# Nanobody substitutions at a loop and strand of a DUF5615 protein

An aspartate sits in a short loop between two strands of the target, a DUF5615 domain-containing protein from Cytophagales. It offers a binder both a charged side chain and a backbone open to hydrogen bonding. The structures and binding effects described here all come from a prediction model, so they are plausible estimates and not measurements.

Target sequence: MIFLLDANIPPSLQEDILEHQVIHVQSLTEGTATKDKEINDFSFENECVLITKDTDFYDSFLLTGKPPKLILVKLGNVRLRELRSYFRKNWKLIEELIQTHPLLILTKDSIKVTA

Starting nanobody (VHH): QVQLVESGGGLVQAGGSLRLSCAASGLTFDYNTRAWFRRAPGKEREFVAAIVSFGGRTYYADSVKGRFTISRDHAKNTVSLQMNSLRPEDTAVYYCAAADDIIIGGPNKESAYDYWGQGTRVTVSA

This is the structural model for those sequences.
Amino acid sequence: MIFLLDANIPPSLQEDILEHQVIHVQSLTEGTATKDKEINDFSFENECVLITKDTDFYDSFLLTGKPPKLILVKLGNVRLRELRSYFRKNWKLIEELIQTHPLLILTKDSIKVTA
Amino acid sequence: QVQLVESGGGLVQAGGSLRLSCAASGLTFDYNTRAWFRRAPGKEREFVAAIVSFGGRTYYADSVKGRFTISRDHAKNTVSLQMNSLRPEDTAVYYCAAADDIIIGGPNKESAYDYWGQGTRVTVSA
């Protein structure tokens, strides 16, 4: 699978996403200035899983089907160390869930797989 | 509608064993977390054990660790609690619980669970 990291996700998180291709929005032509529509179009065309903190992508997922798969990070203002620890601890679970569930909502104490 | 039904409670002497069972209907089996809680006379309900629907990860209260084993049977949509080396302080009404979410932290919080059974009584005599 291809994971696309939104601008609000630290690029170093890719070190915790094992055995998959990872693209950070900063590497796209417009970099971190890439607009939401372009992120959605890119994710759809390339069958990406978008990882973001931005709830606007939850709305676009529901209304338009773009991104085709979404991981919404709802951990609040956690430090990079805490965000990476969360992914490291839970990566096997997240990876297996996203294969069959196009939406995951990551919270401190649970993962939601339905809207 | 979700229904959880406990069975297997009863009277047992200290040092003995019981196996509780919880049958579920109406749940999406792949994504729910199952748990056992208990309420002793005069006490508040407390966490006993949980099993995450995915990957089979288990959690236990310190007071039951090594004596109790939670397990699940996907085909029968049941969760079991094997209770060994029972003590009088294990006397309680045992409740099974289920959550729609996959619980990854705080499995001991009652608020994490959406559905509850009516309970089955376990009495451990000295």

Numbering runs sequentially along each chain, not by an antibody scheme. The aspartate is target D109. In the binder's CDR3, I104 and G105 hydrogen bond to it backbone to backbone, and K109 forms a salt bridge with it. Binder D101 and I102 lie along the adjoining target strand. Binder Y31 in CDR1 meets target H101 and V113, while F54 in CDR2 rests against target E96.

## N108D and A112L

In simulations of the complex, the N108D/A112L variant is predicted to bind more favorably than the starting design. Binder position 108 has no stable target contact before or after. At position 112, leucine reaches target D109, where alanine makes no lasting contact. The added packing may explain the gain, but neither CDR3 substitution is tested alone. Both carry forward.

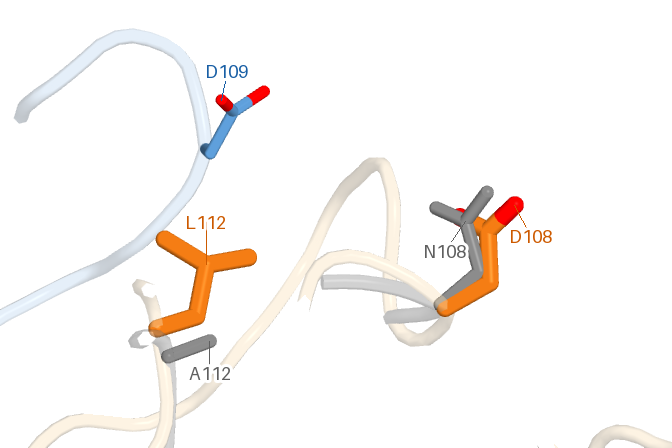
Binder A112L and N108D are shown with target D109, with old side chains in gray, new ones in orange and the target in blue. The close-ups each come from a single predicted structure, whose polar contacts are dashed; the description keeps to bonds found in a majority of the models.

## I102L and I103V

The I102L/I103V variant's predicted affinity is roughly maintained. Binder L102 keeps isoleucine's packing against target L97 and its backbone hydrogen bond with target I111. Position 103 only grazes target D109 and S110 with either side chain. These conservative hydrophobic substitutions seem tolerated together, and the running best stays as it is.

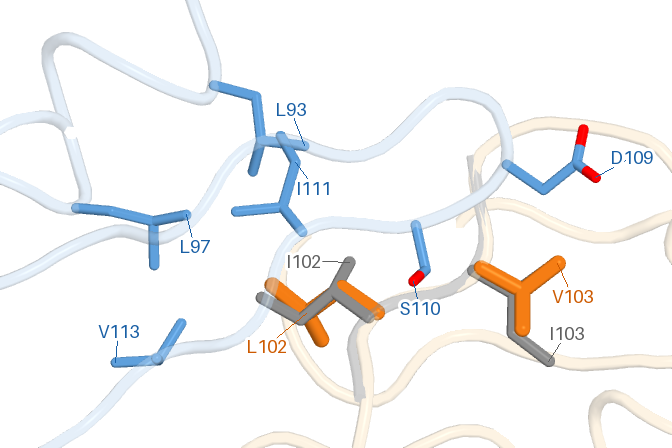
Binder I102L and I103V are shown with target L97, D109, S110 and I111.

## I104K

In this model, I104K appears to leave the binder far worse at binding the target. Binder I104 nestles against target Y86, D109, S110 and I111, where a helix meets the loop and strand. The lysine variant has no reliable placement, so its contacts cannot be read. A likely cause is the cost of putting a charge against a partly nonpolar surface. I104 stays.

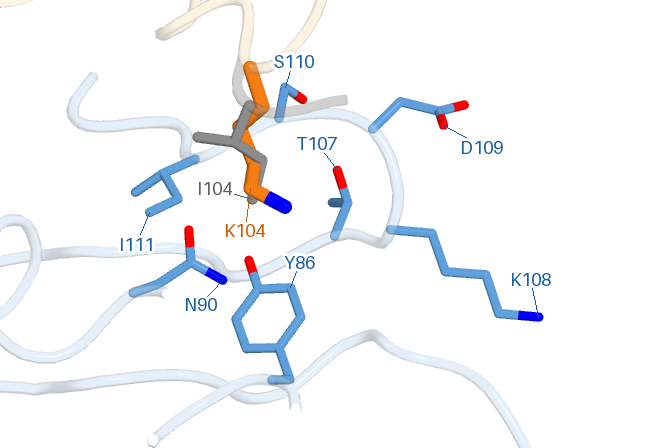
Binder I104K is shown with target Y86, N90, D109, S110 and I111.

## G105N

G105N in the binder is expected to raise affinity for the target. Glycine supplies only a backbone hydrogen bond with target D109. Asparagine keeps that bond, lies against D109 and adds a hydrogen bond to the backbone of target K108. A short amide seems well suited to the loop's available polar groups. N105 joins the running best.

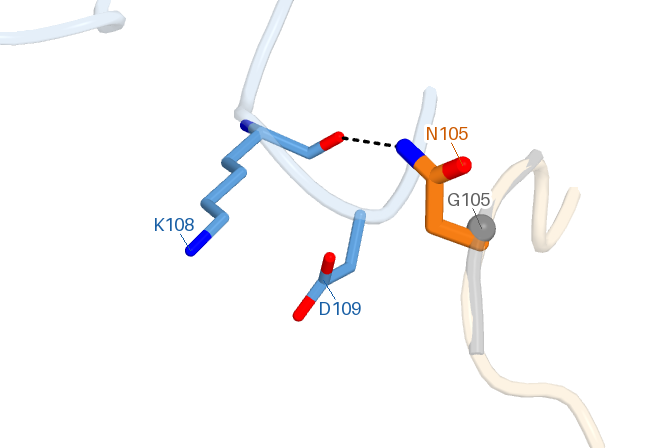
Binder G105N is shown with target K108 and D109.

## I104Y

The model suggests that I104Y leaves affinity far lower than before. Isoleucine's fit against target Y86 and the D109 to I111 stretch gives way to an arrangement too uncertain to interpret. Tyrosine is uncharged, so charge alone cannot account for this position's sensitivity. Size and shape probably matter too. The substitution is dropped.

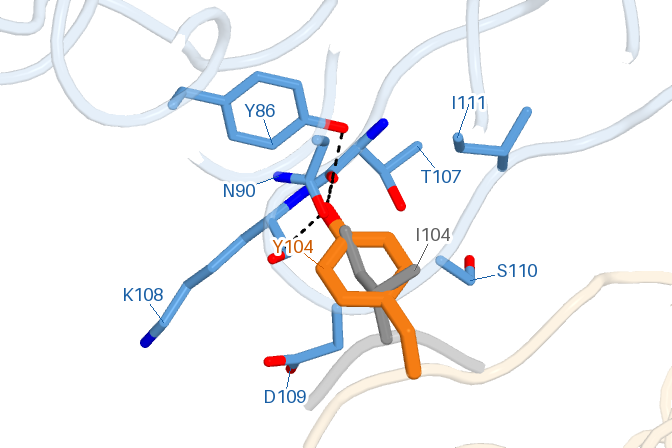
Binder I104Y is shown with target Y86, N90, D109, S110 and I111.

## G106N

In the simulated complex, the G106N variant is predicted to bind more favorably than the running best. Binder G106 has no persistent contact, whereas asparagine rests against target D109 and hydrogen bonds to it. An amide is a natural donor for an aspartate, which plausibly explains the improvement. N106 carries forward.

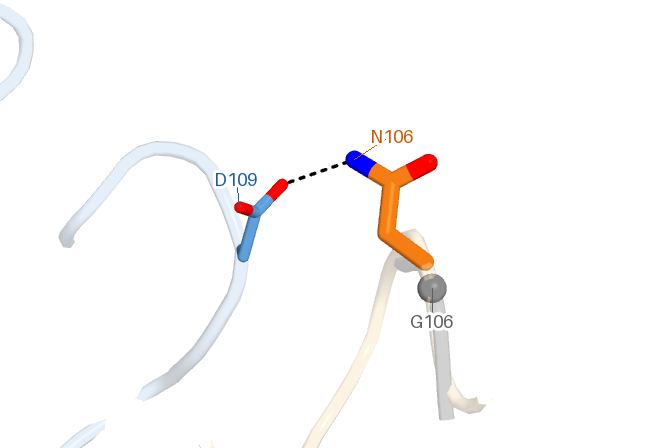
Binder G106N is shown with target D109.

## F54Y

The F54Y variant's computed affinity is about unchanged. In the running best, binder F54 lies on target helix residues L93 and E96. Tyrosine preserves this packing and adds a hydrogen bond to E96. That bond may only repay the cost of displacing water from the polar groups. F54 stays.

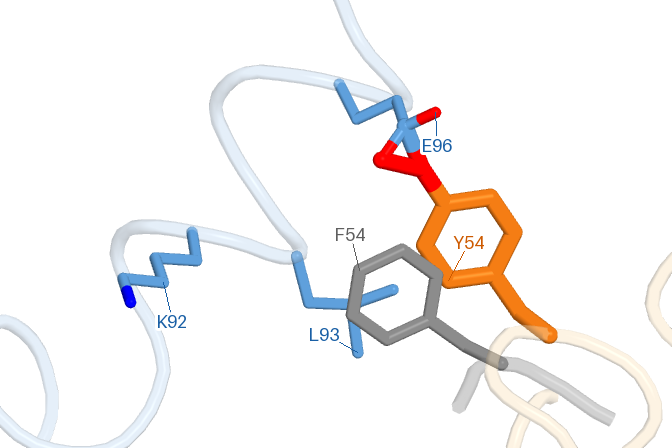
Binder F54Y is shown with target K92, L93 and E96.

## N106P

As modelled, N106P appears to make the binder far worse at binding the target. Proline gives up asparagine's hydrogen bond and packing with target D109. Binder N105 also loses its backbone pairing with D109, though it gains a different hydrogen bond to it, and binder K109 loses its salt bridge. Proline's constrained ring probably reshapes this part of CDR3. N106 is retained.

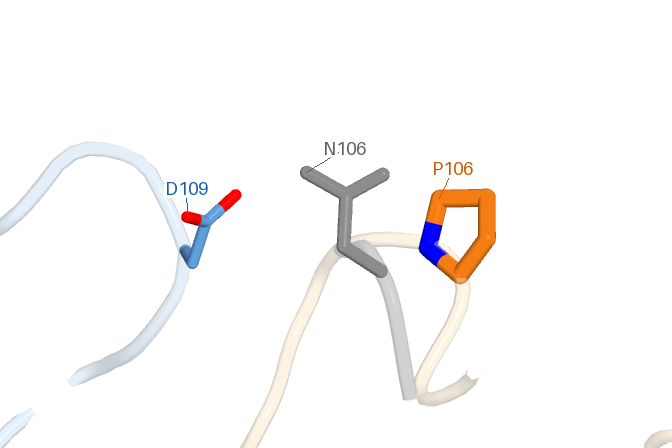
Binder N106P is shown with target D109.

## F54W

F54W is expected to leave affinity for the target essentially intact. Tryptophan keeps phenylalanine's contacts with target L93 and E96, extends to K92 and hydrogen bonds to E96. As with tyrosine, the extra contacts bring no clear benefit, suggesting that a plain aromatic ring already does the useful work. The running best keeps F54.

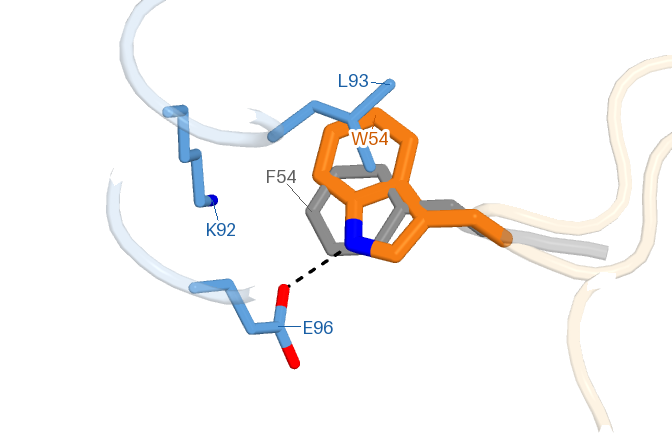
Binder F54W is shown with target K92, L93 and E96.

## D101E

The model suggests that D101E leaves affinity higher than before. In the running best, binder D101 lies against target K112 and forms a salt bridge with it. Glutamate still touches K112, and it also packs against and hydrogen bonds to target S110. Neighboring binder D100 takes over the salt bridge and gains a backbone hydrogen bond to K112. The longer side chain seems to let both acidic residues engage the strand. E101 carries forward.

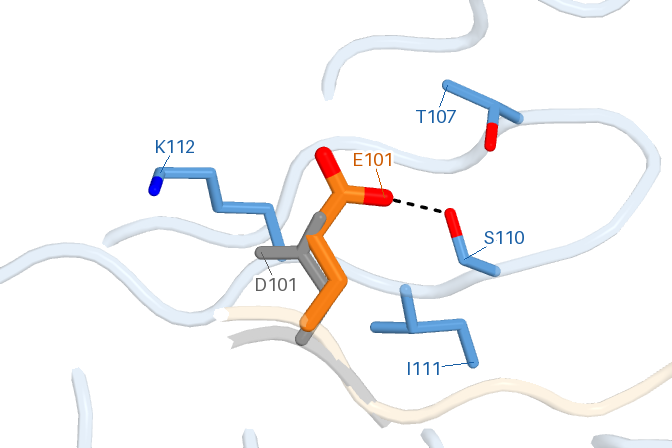
Binder D101E is shown with target T107, S110, I111 and K112.

## Y31S

In simulations with the target, the Y31S variant is predicted to bind less favorably than the running best. Binder Y31 spans target L97, H101 and V113 and hydrogen bonds to H101. Serine retains only the V113 contact, and binder D100 loses its hydrogen bond and salt bridge with target K112. A small hydroxyl side chain apparently cannot replace the ring's reach and surface. Y31 stays.

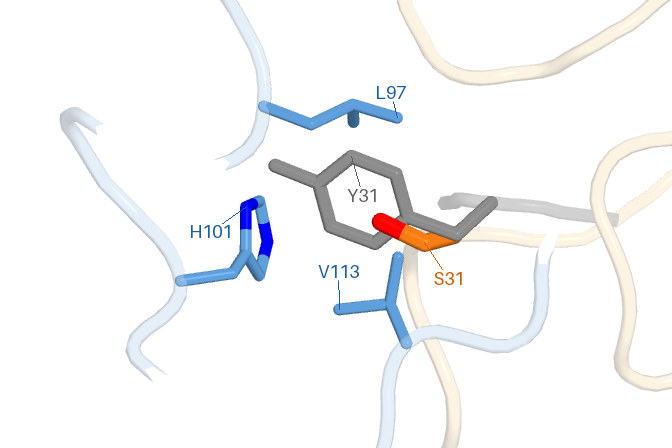
Binder Y31S is shown with target L97, H101 and V113.

## I103L and L112I

The I103L/L112I variant's predicted affinity decreases. The local contacts do not explain this: binder position 103 still brushes target D109 and S110, and position 112 still rests on D109. Elsewhere, binder D100 loses its hydrogen bond and salt bridge with target K112. Altered branching may shift CDR3, but the effect cannot be assigned to either substitution. Neither is kept.

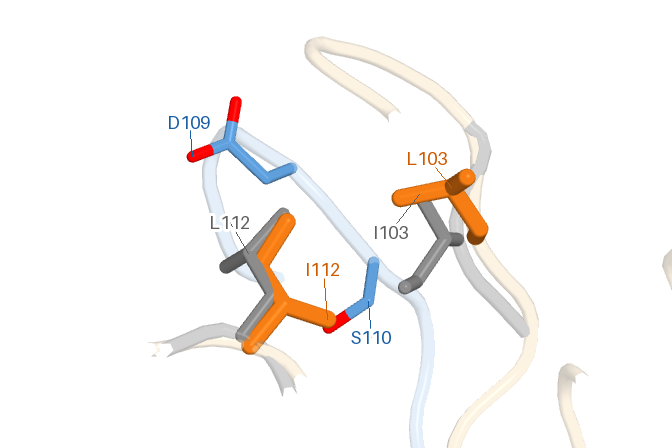
Binder I103L and L112I are shown with target D109 and S110.

## F54Y and N105K

In this model, F54Y with N105K appears to leave binding about the same. Binder F54 now contacts target L93, E96 and L97. Tyrosine keeps the leucine contacts and trades packing against E96 for a hydrogen bond. Binder K105 preserves asparagine's backbone bond and packing with target D109 but lacks its bond to target K108, and binder I104 loses contact with target S110. Gains and losses may cancel, or each may be small. The running best is unchanged.

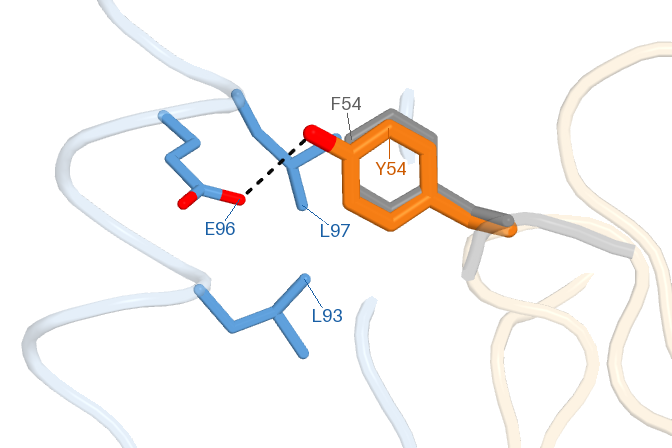
Binder F54Y is shown with target L93, E96 and L97.

## K109R

K109R in the binder is expected to leave affinity much as it is. Lysine and arginine each form a salt bridge with target D109, so positive charge seems more relevant here than the shape of the group carrying it. K109 stays.

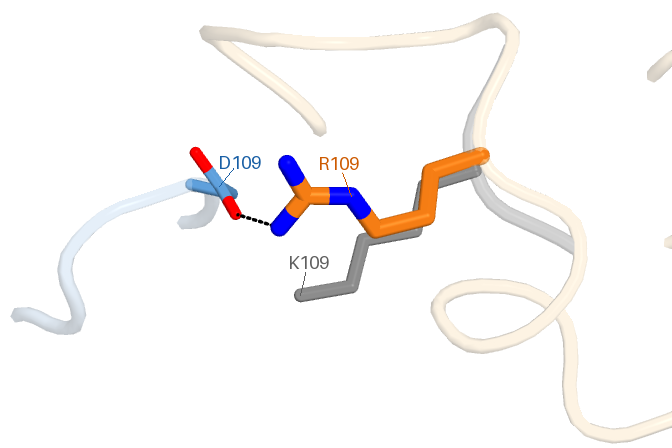
Binder K109R is shown with target D109.

## I104L

The model suggests that I104L leaves affinity lower than before. Leucine retains isoleucine's packing with target Y86, D109, S110 and I111, keeps the backbone bond to D109 and also reaches N90. The contacts alone therefore do not explain the loss, which is milder than with lysine or tyrosine. Isoleucine's branch near the backbone may fit this surface better or favor an extended conformation. I104 is retained.

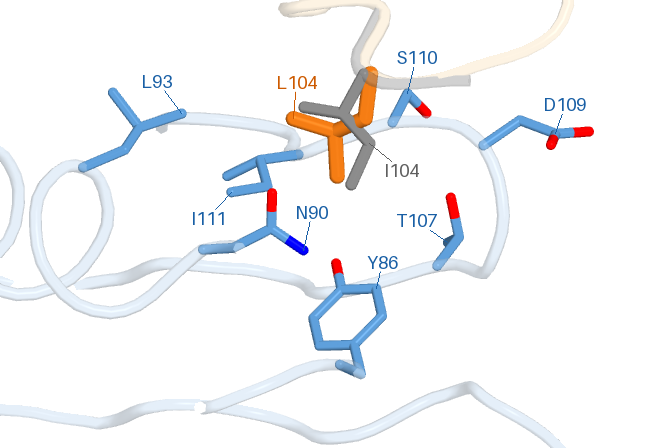
Binder I104L is shown with target Y86, N90, D109, S110 and I111.

## The resulting design

The overall best design carries D101E, G105N, G106N, N108D and A112L, all in CDR3. It is predicted to bind far better than the starting nanobody, and its interface is modelled with confidence.

Final sequence: QVQLVESGGGLVQAGGSLRLSCAASGLTFDYNTRAWFRRAPGKEREFVAAIVSFGGRTYYADSVKGRFTISRDHAKNTVSLQMNSLRPEDTAVYYCAAADEIIINNPDKESLYDYWGQGTRVTVSA

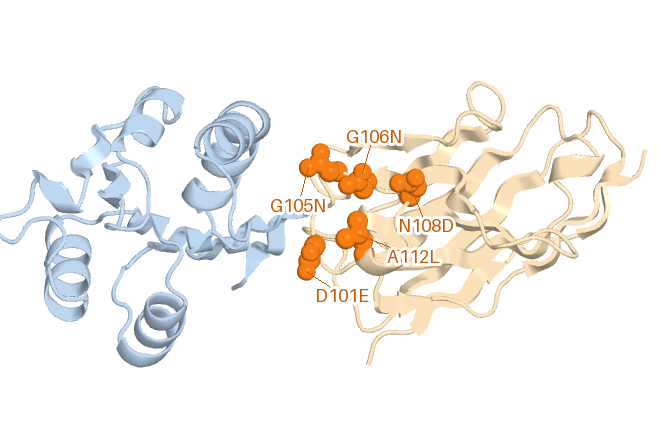
The whole final complex is shown with the target in pale blue, the binder in pale orange and the side chains that differ from the start as orange spheres.

## What this target wants from a binder

The predictions favor a CDR3 whose backbone pairs with target D109 and I111, with isoleucine at binder position 104 seated against target Y86. Around target D109, they favor asparagines at binder 105 and 106, and accept lysine or arginine at binder 109. Binder L112 adds packing there, though its benefit is seen only together with D108. Along the strand, binder D100 and E101 provide acidic partners for target K112 and S110.

Toward the helix, the predictions prefer tyrosine to serine at binder 31. They accept phenylalanine, tyrosine or tryptophan at 54, and an aliphatic side chain at 102 covers target L97.

They most strongly disfavor lysine or tyrosine at binder 104 and proline at 106. Even changes in branching, as in I104L or the I103L/L112I pair, lower predicted affinity, so side-chain shape in CDR3 appears to matter alongside chemistry.